# Antibody Fv substitutions at the surface of a barstar family protein

The target was a barstar family protein from Brevundimonas sp., possibly a single domain of it. The site comprised helical surface rich in acidic residues, together with neighbouring loops bearing aromatic and polar side chains. All structures and binding outcomes were computed with a structure prediction model; none was measured experimentally.

Target sequence: MPLRLEIESGKIDGLEDVHDLVAELPGLPIWFGRNLDALSELAYFVKEPLDIVLINSSALERRLGRRDYKALMSTLEDIRDSPNDDPNWQPVTLTLTPLRR

Starting Fv (VH and VL): VH: DVQLQESGPSLVKPSQTLSLTCSVTGDSLRVRFLSWIRKFPGNRLEYMGYVNKRGTTNYNPSLKSRISITRDTSKNQYYLDLNSVTTEDTATYYCANRPLVYWGQGTLVTVSA VL: DIVLTQSPATLSVTPGNSVSLSCRASQSIIWFLHWYQQKSHESPRLLIKFADDAVSGIPSRFSGSGSGTDFTLSINSVETEDFGMYFCQQFAGRIPTFGGGTKLEIK

The predicted pose of the binder on its target:
Amino acid sequence: MPLRLEIESGKIDGLEDVHDLVAELPGLPIWFGRNLDALSELAYFVKEPLDIVLINSSALERRLGRRDYKALMSTLEDIRDSPNDDPNWQPVTLTLTPLRR
Amino acid sequence: DVQLQESGPSLVKPSQTLSLTCSVTGDSLRVRFLSWIRKFPGNRLEYMGYVNKRGTTNYNPSLKSRISITRDTSKNQYYLDLNSVTTEDTATYYCANRPLVYWGQGTLVTVSA
Amino acid sequence: DIVLTQSPATLSVTPGNSVSLSCRASQSIIWFLHWYQQKSHESPRLLIKFADDAVSGIPSRFSGSGSGTDFTLSINSVETEDFGMYFCQQFAGRIPTFGGGTKLEIK
Repeated sequence: MPLRLEIESGKIDGLEDVHDLVAELPGLPIWFGRNLDALSELAYFVKEPLDIVLINSSALERRLGRRDYKALMSTLEDIRDSPNDDPNWQPVTLTLTPLRR
Repeated sequence: DVQLQESGPSLVKPSQTLSLTCSVTGDSLRVRFLSWIRKFPGNRLEYMGYVNKRGTTNYNPSLKSRISITRDTSKNQYYLDLNSVTTEDTATYYCANRPLVYWGQGTLVTVSA
Repeated sequence: DIVLTQSPATLSVTPGNSVSLSCRASQSIIWFLHWYQQKSHESPRLLIKFADDAVSGIPSRFSGSGSGTDFTLSINSVETEDFGMYFCQQFAGRIPTFGGGTKLEIK
């Protein structure tokens, strides 16, 4: 069963909250970093496929501020758009729900 | 795809600094951490360290006083400097991404007088 | 450092026979272990990730097993292209380490 990283914009007040969610994923090495560079490599360090879901993603910029929002979204889009990092690894899926709930 | 290629001199004299370059091509935005690994005669592999996107390093303690790993973001190049080499540093040097999934072809460096 | 001990150091086999290669860790690494193949003049090639998960495109005759401290790479019906070096590598610690390798050679 895929692992699920669910980022609910209403519960996010900064990148540290995103890193808290990542740290809760089962099966990560204890040394895994709390930063966007580490996040971009997440699929290489979990044993199972990974689904990343952003809920109410249109509100995320307000919650994070412009700079952090751009950095996070750039990282997630890189993950989504990098099927060729290793063609033998399952791609990370990214789902956005842009409307408020 | 991501491709990694090591380059540098194949012969270095004792007490000098061994300097190598790793060039990253293809989908280079996916290489956020770059590692250096070496293979000694007799097939022993040693992880040397990495540098991340922001220039932060993590070095094998066995090399800490002699090693420097840096990057040039404008060129998608990463550099290994190993100071004060001896013949014991003769090895094939590889660059790789941090999870050690993509490896360069390797370059043999011989340290000899 | 986490020490990985591979045995045997050399394994001579007639093509068609099956072999098992051992990797033992000095402390538990759960399943944070990869197996690599390295043929002469080539870079290491990832065969098995997370102890038992074969990389896509690797021949089905390769399999991995184990967890904790004892790990095995199995090759059923060895083929001539399989000869070369095999390394285990751990990523449980902050600094990765490699086993000393097993050389698989023709008998």

Binder residues carry the prefix H: (heavy chain) or L: (light chain), and unprefixed residues belong to the target. Numbering runs sequentially along each chain and follows no antibody scheme. Each variant was made from, and compared with, the best design at that point, called the template.

1. H:Tyr102Asp made predicted binding far weaker. In the starting design this CDR-H3 tyrosine rested against Asp85, and the variant could not be placed reliably on the target. Replacing a ring with a carboxylate beside Asp85 and Asp86 probably traded packing for charge repulsion.

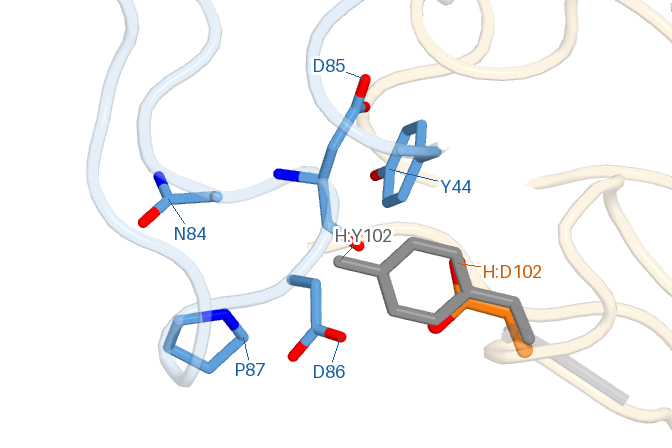
H:Tyr102Asp overlaid on the template pose near Tyr44, Asp85 and Asp86, with the old side chain gray, the new one orange and target residues blue. The close-ups each come from a single predicted structure, whose polar contacts are dashed; the text follows the consensus of the predictions, so the two can differ.

2. L:Phe50Glu scored far below the template. The CDR-L2 phenylalanine had lain against Phe45, Val46, Lys47 and Trp89, whereas the variant gave no dependable binding mode. Although Lys47 offered a potential charge partner, glutamate was presumably a poor match for this largely nonpolar patch.

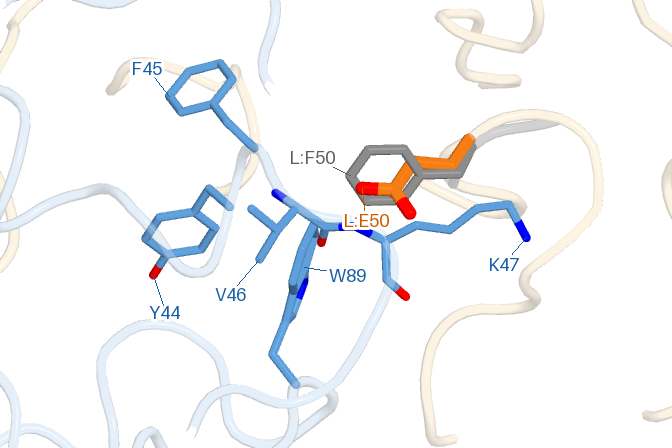
L:Phe50Glu overlaid on the template pose beside Phe45, Val46, Lys47 and Trp89.

3. L:Phe32Met was predicted to improve binding. In CDR-L1, phenylalanine had contacted Gly27, Leu28 and Pro29; methionine kept Gly27 and Pro29 but let go of Leu28. Meanwhile, H:Arg98 and L:Phe91 both gained packing against Trp31. The slimmer, flexible side chain may have allowed this target loop to settle more closely against the Fv. The variant became the template.

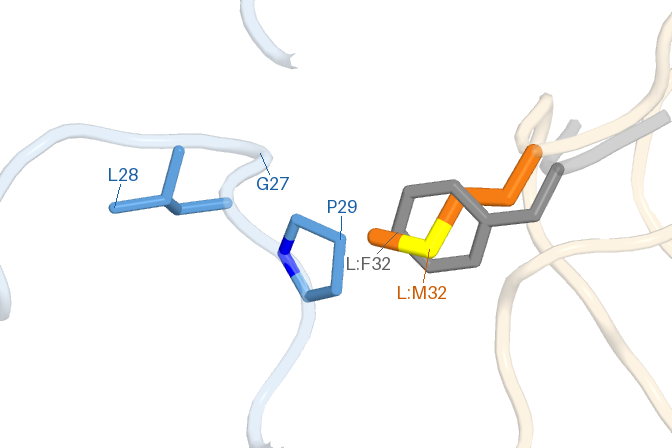
L:Phe32Met beside Gly27, Leu28 and Pro29.

4. With L:Trp31Asp, predicted binding was weaker. This CDR-L1 tryptophan had covered Gly27 and Lys47. Aspartate formed a salt bridge with Lys47 but no longer reached Gly27. Elsewhere, L:Lys49 gained contact with Asn88 and H:Asp27 was no longer close to the like-charged Asp85, but packing was lost between H:Arg98 and Phe45 and between L:Phe50 and Val46. The new ion pair apparently could not compensate for the broad indole surface.

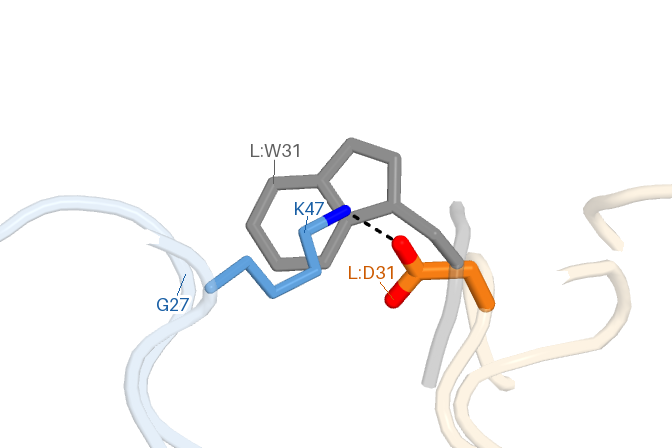
L:Trp31Asp with Gly27 and Lys47.

5. H:Arg54Met/H:Tyr102Asn/L:Phe50Tyr/L:Arg94Ser was predicted to impair binding severely, and its placement on the target was uncertain. In the template, H:Arg54 formed a salt bridge with Asp37, H:Tyr102 now hydrogen-bonded to Tyr44 and Asp86, L:Phe50 occupied the Phe45 patch, and L:Arg94 only grazed Trp31. Asparagine was probably too short to reproduce the tyrosine's bonds, but the individual effects could not be separated.

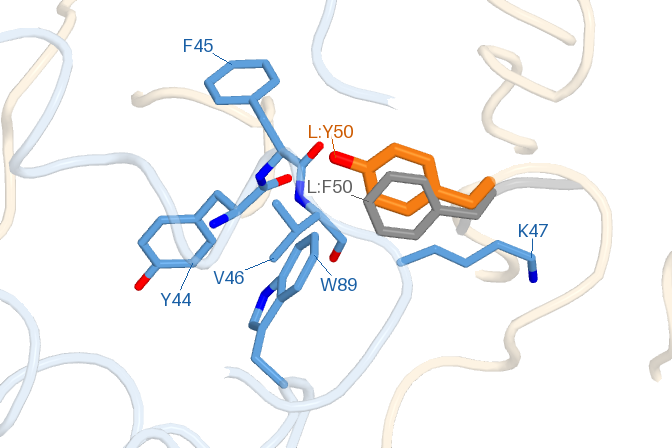
L:Phe50Tyr overlaid on the template pose near Phe45, Val46, Lys47 and Trp89.

6. H:Arg98Ala/H:Tyr102Leu/L:Ser56Arg/L:Gly93Ile also fell far below the template, with no credible complex emerging. H:Arg98 in CDR-H3 had paired with Glu41, hydrogen-bonded to the Phe32 backbone and lain against Trp31 and Phe45. Alanine could supply little of this, and leucine lacked the hydroxyl of H:Tyr102. L:Ser56 had only brushed Pro87 and Asn88, while the L:Gly93 backbone had bonded to Trp31. Several of these changes could have contributed.

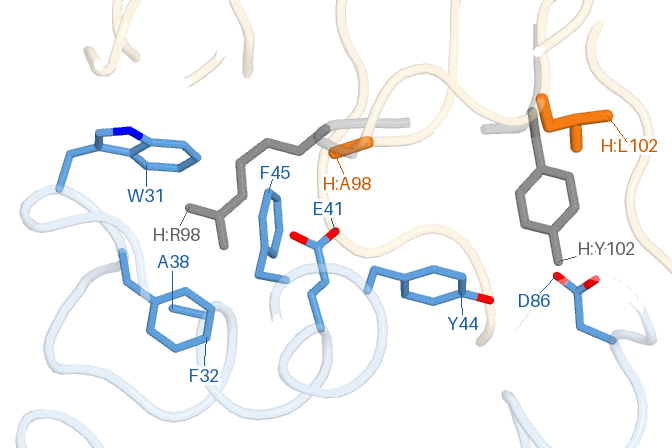
H:Arg98Ala and H:Tyr102Leu overlaid on the template pose among Trp31, Phe32, Glu41, Tyr44, Phe45 and Asp86.

7. Predicted binding was much weaker for H:Arg32His/L:Lys49Gly/L:Asp52Thr/L:Gly93Ile, which could not be docked with confidence. The substitutions removed the charged groups that linked H:Arg32 to Asp78 and L:Asp52 to Lys47, along with the framework side chain L:Lys49, which had rested on Trp89. A branched residue at L:93 may also have strained the CDR-L3 backbone that bonded to Trp31. No single cause was isolated.

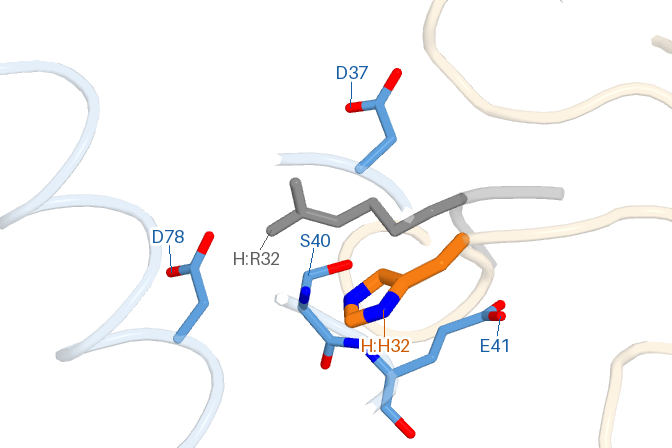
H:Arg32His overlaid on the template pose near Asp37, Ser40, Glu41 and Asp78.

8. H:Phe33Tyr left predicted binding essentially unchanged. The CDR-H1 ring stayed against Asp37, Ala38 and Glu41, and its new hydroxyl hydrogen-bonded to Asn35. H:Arg32 gained a salt bridge with Asp37, while L:Phe91 lost its packing on Trp31. The gains and the loss may have cancelled, and phenylalanine was retained.

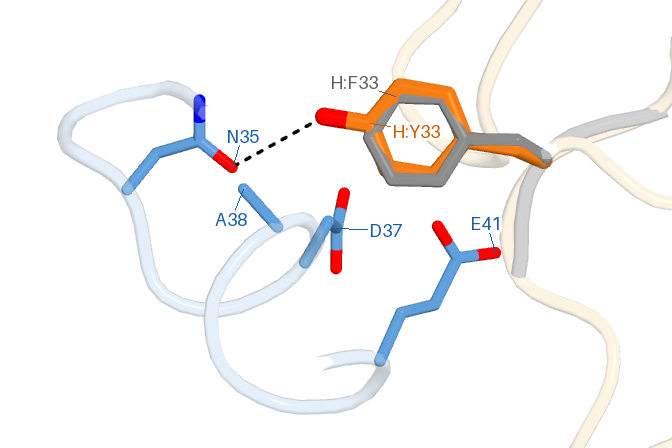
H:Phe33Tyr with Asn35, Asp37, Ala38 and Glu41.

9. L:Met32Tyr scored below the template. Tyrosine kept the contact with Pro29 and replaced packing on Gly27 with a hydrogen bond to its backbone, but H:Arg98 no longer lay against Trp31. That contact had also been absent with phenylalanine at L:32, suggesting that an aromatic ring here hindered the fit of the neighbouring target loop.

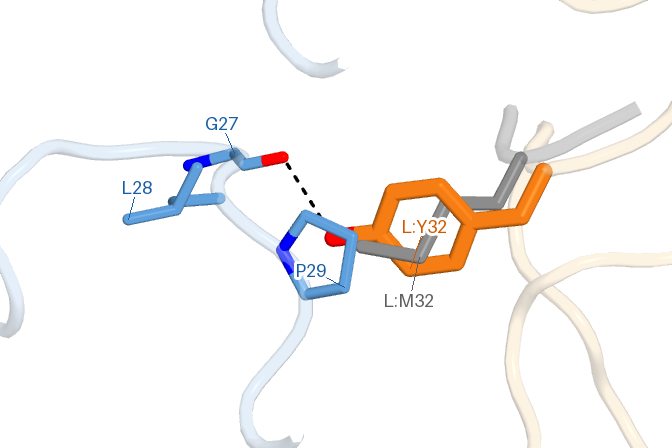
L:Met32Tyr beside Gly27, Leu28 and Pro29.

10. H:Val101Phe/L:Asp53Tyr/L:Gly93Ser/L:Arg94Tyr was predicted to impair binding greatly and yielded no trustworthy arrangement of the complex. H:Val101 in CDR-H3 had sat against Tyr44 and Trp89, where a phenyl ring may have been too bulky. The backbone-bonded L:Gly93 was also replaced, whereas L:Asp53 and L:Arg94 had made little or no contact. Crowding and altered loop geometry were both plausible, and neither was tested alone.

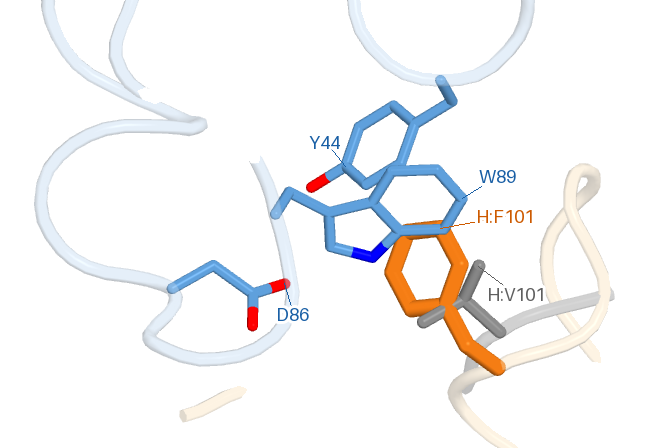
H:Val101Phe overlaid on the template pose near Tyr44, Asp86 and Trp89.

11. H:Ser28Thr scored about level with the template. Neither residue made a persistent contact with the target from this CDR-H1 position, so the added methyl group presumably had little to act on. Serine was kept.

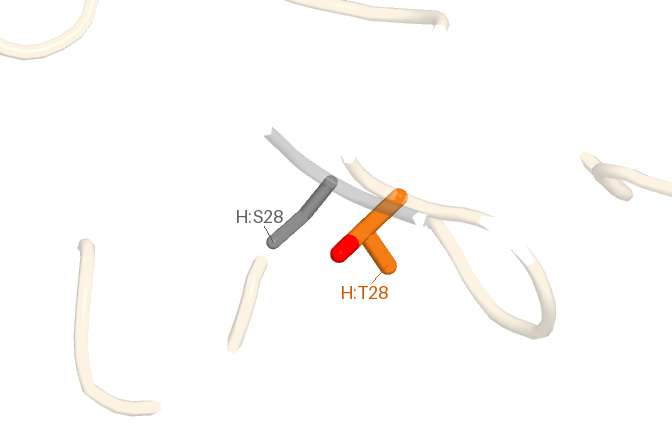
H:Ser28Thr, with no target residue close enough to be drawn.

12. For H:Arg98Lys, predicted binding was far weaker. Although the positive charge was preserved, the variant had no well-defined position on the target. Arginine's flat guanidinium group can donate hydrogen bonds in several directions while lying against aromatic rings. Lysine probably could not engage Glu41, the Phe32 backbone, Trp31 and Phe45 at once, indicating that charge alone was insufficient here.

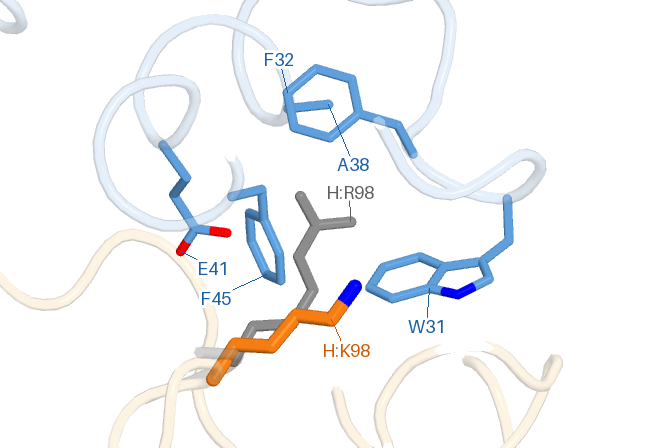
H:Arg98Lys overlaid on the template pose among Trp31, Phe32, Ala38, Glu41 and Phe45.

13. H:Arg54Ser gave stronger predicted binding. The salt bridge from this CDR-H2 position to Asp37 was replaced by a hydrogen bond, and H:Arg32 formed its own salt bridge with Asp37. A small hydroxyl side chain may have satisfied the carboxylate while leaving room for the other arginine. The substitution was carried forward into the template.

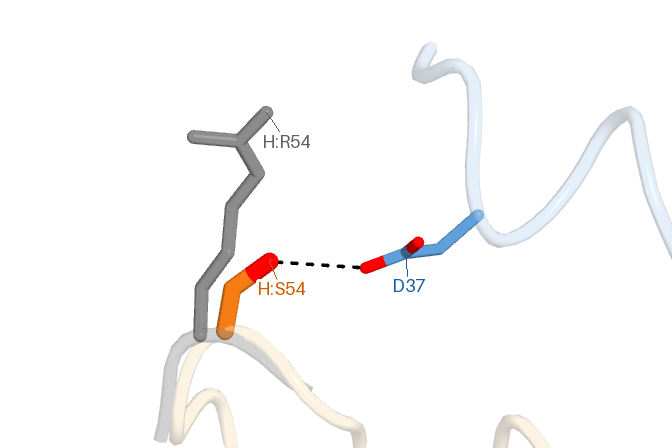
H:Arg54Ser beside Asp37.

14. H:Leu29Arg/H:Arg32Lys/H:Thr56Asp/L:Asp53Gln scored above the template and replaced it. H:29, previously without a steady contact, formed a salt bridge with Asp78. H:Lys32 lay against Asp37 and Ser40 but lacked the former arginine's salt bridges to Asp37 and Asp78. Around Asp37, H:Asn52 gained packing and the backbones of H:Lys53 and H:Ser54 gained hydrogen bonds. L:Gln53 bonded to Gln90, which aspartate had only skimmed, and to the Lys47 backbone. H:Asp56 remained out of contact. H:Val101 and L:Lys49 lost their packing on Trp89, as did H:Arg30 on Ser82. The new polar contacts may have outweighed these losses, but the gain belonged to the set as a whole.

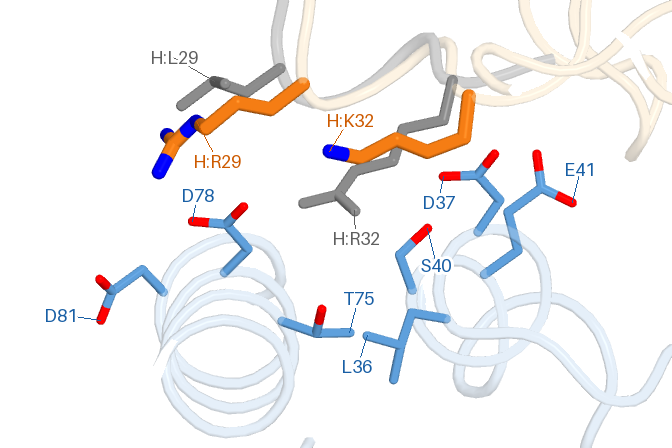
H:Arg32Lys and H:Leu29Arg near Asp37, Ser40, Glu41 and Asp78.

15. H:Ser54Asp/H:Pro99Arg/L:Lys49Asn/L:Ser56Gly made predicted binding much weaker, and no reliable binding mode was found. H:Ser54 had hydrogen-bonded to Asp37, which an aspartate would be expected to repel. H:Pro99 had nestled against Glu41, Tyr44 and Phe45, where a long arginine might not fit. L:Lys49 had bonded to the Asn88 backbone, and L:Ser56 had touched Pro87. Their separate contributions remained unknown, and the template was retained.

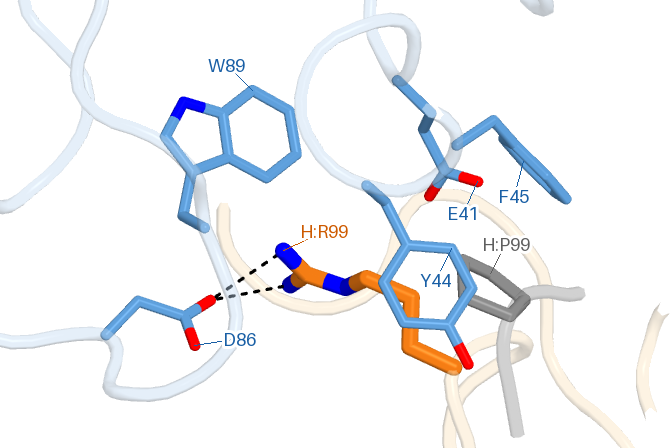
H:Pro99Arg among Glu41, Tyr44, Phe45, Asp86 and Trp89.

## Final design and target preferences

Variant 14 was the best design overall, carrying H:Leu29Arg/H:Arg32Lys/H:Arg54Ser/H:Thr56Asp/L:Phe32Met/L:Asp53Gln. Its predicted binding was far stronger than that of the starting Fv, although the modelled interface was only moderately confident.

Final Fv: VH: DVQLQESGPSLVKPSQTLSLTCSVTGDSRRVKFLSWIRKFPGNRLEYMGYVNKSGDTNYNPSLKSRISITRDTSKNQYYLDLNSVTTEDTATYYCANRPLVYWGQGTLVTVSA VL: DIVLTQSPATLSVTPGNSVSLSCRASQSIIWMLHWYQQKSHESPRLLIKFADQAVSGIPSRFSGSGSGTDFTLSINSVETEDFGMYFCQQFAGRIPTFGGGTKLEIK

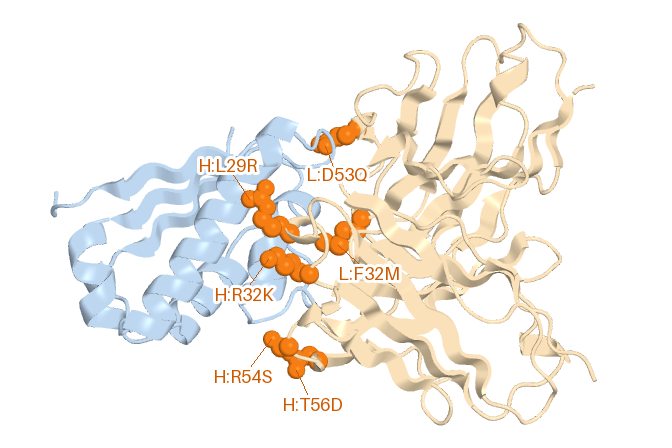
The whole final complex, with the target pale blue, the binder pale orange and side chains that differ from the start shown as orange spheres.

The predictions favored arginine specifically at H:98, joining Glu41 to the aromatic surface of Trp31 and Phase-adjacent Phe45. They also favored large aromatic side chains at L:31 and L:50, around Lys47, tyrosine at H:102 near Asp86, and flexible methionine at L:32 against Pro29. Either phenylalanine or tyrosine suited H:33. Compact H:Pro99 and H:Val101 lay against Tyr44, and the CDR-L3 backbone through L:Gly93 bonded to Trp31, although these positions were altered only in combinations.

On the acidic surface, the favored design offered serine at H:54 and backbone donors to Asp37, with H:Arg29 facing Asp78 and H:Arg30 facing Asp85 and Asp86. Lys47 was met by L:Asp52 and L:Gln53. The predictions disfavored acidic replacements for the aromatic residues at H:102, L:31 and L:50, aromatic rings at L:32, and lysine at H:98. An added hydrogen bond or salt bridge did not improve predicted binding in the single substitutions where it came with lost packing elsewhere.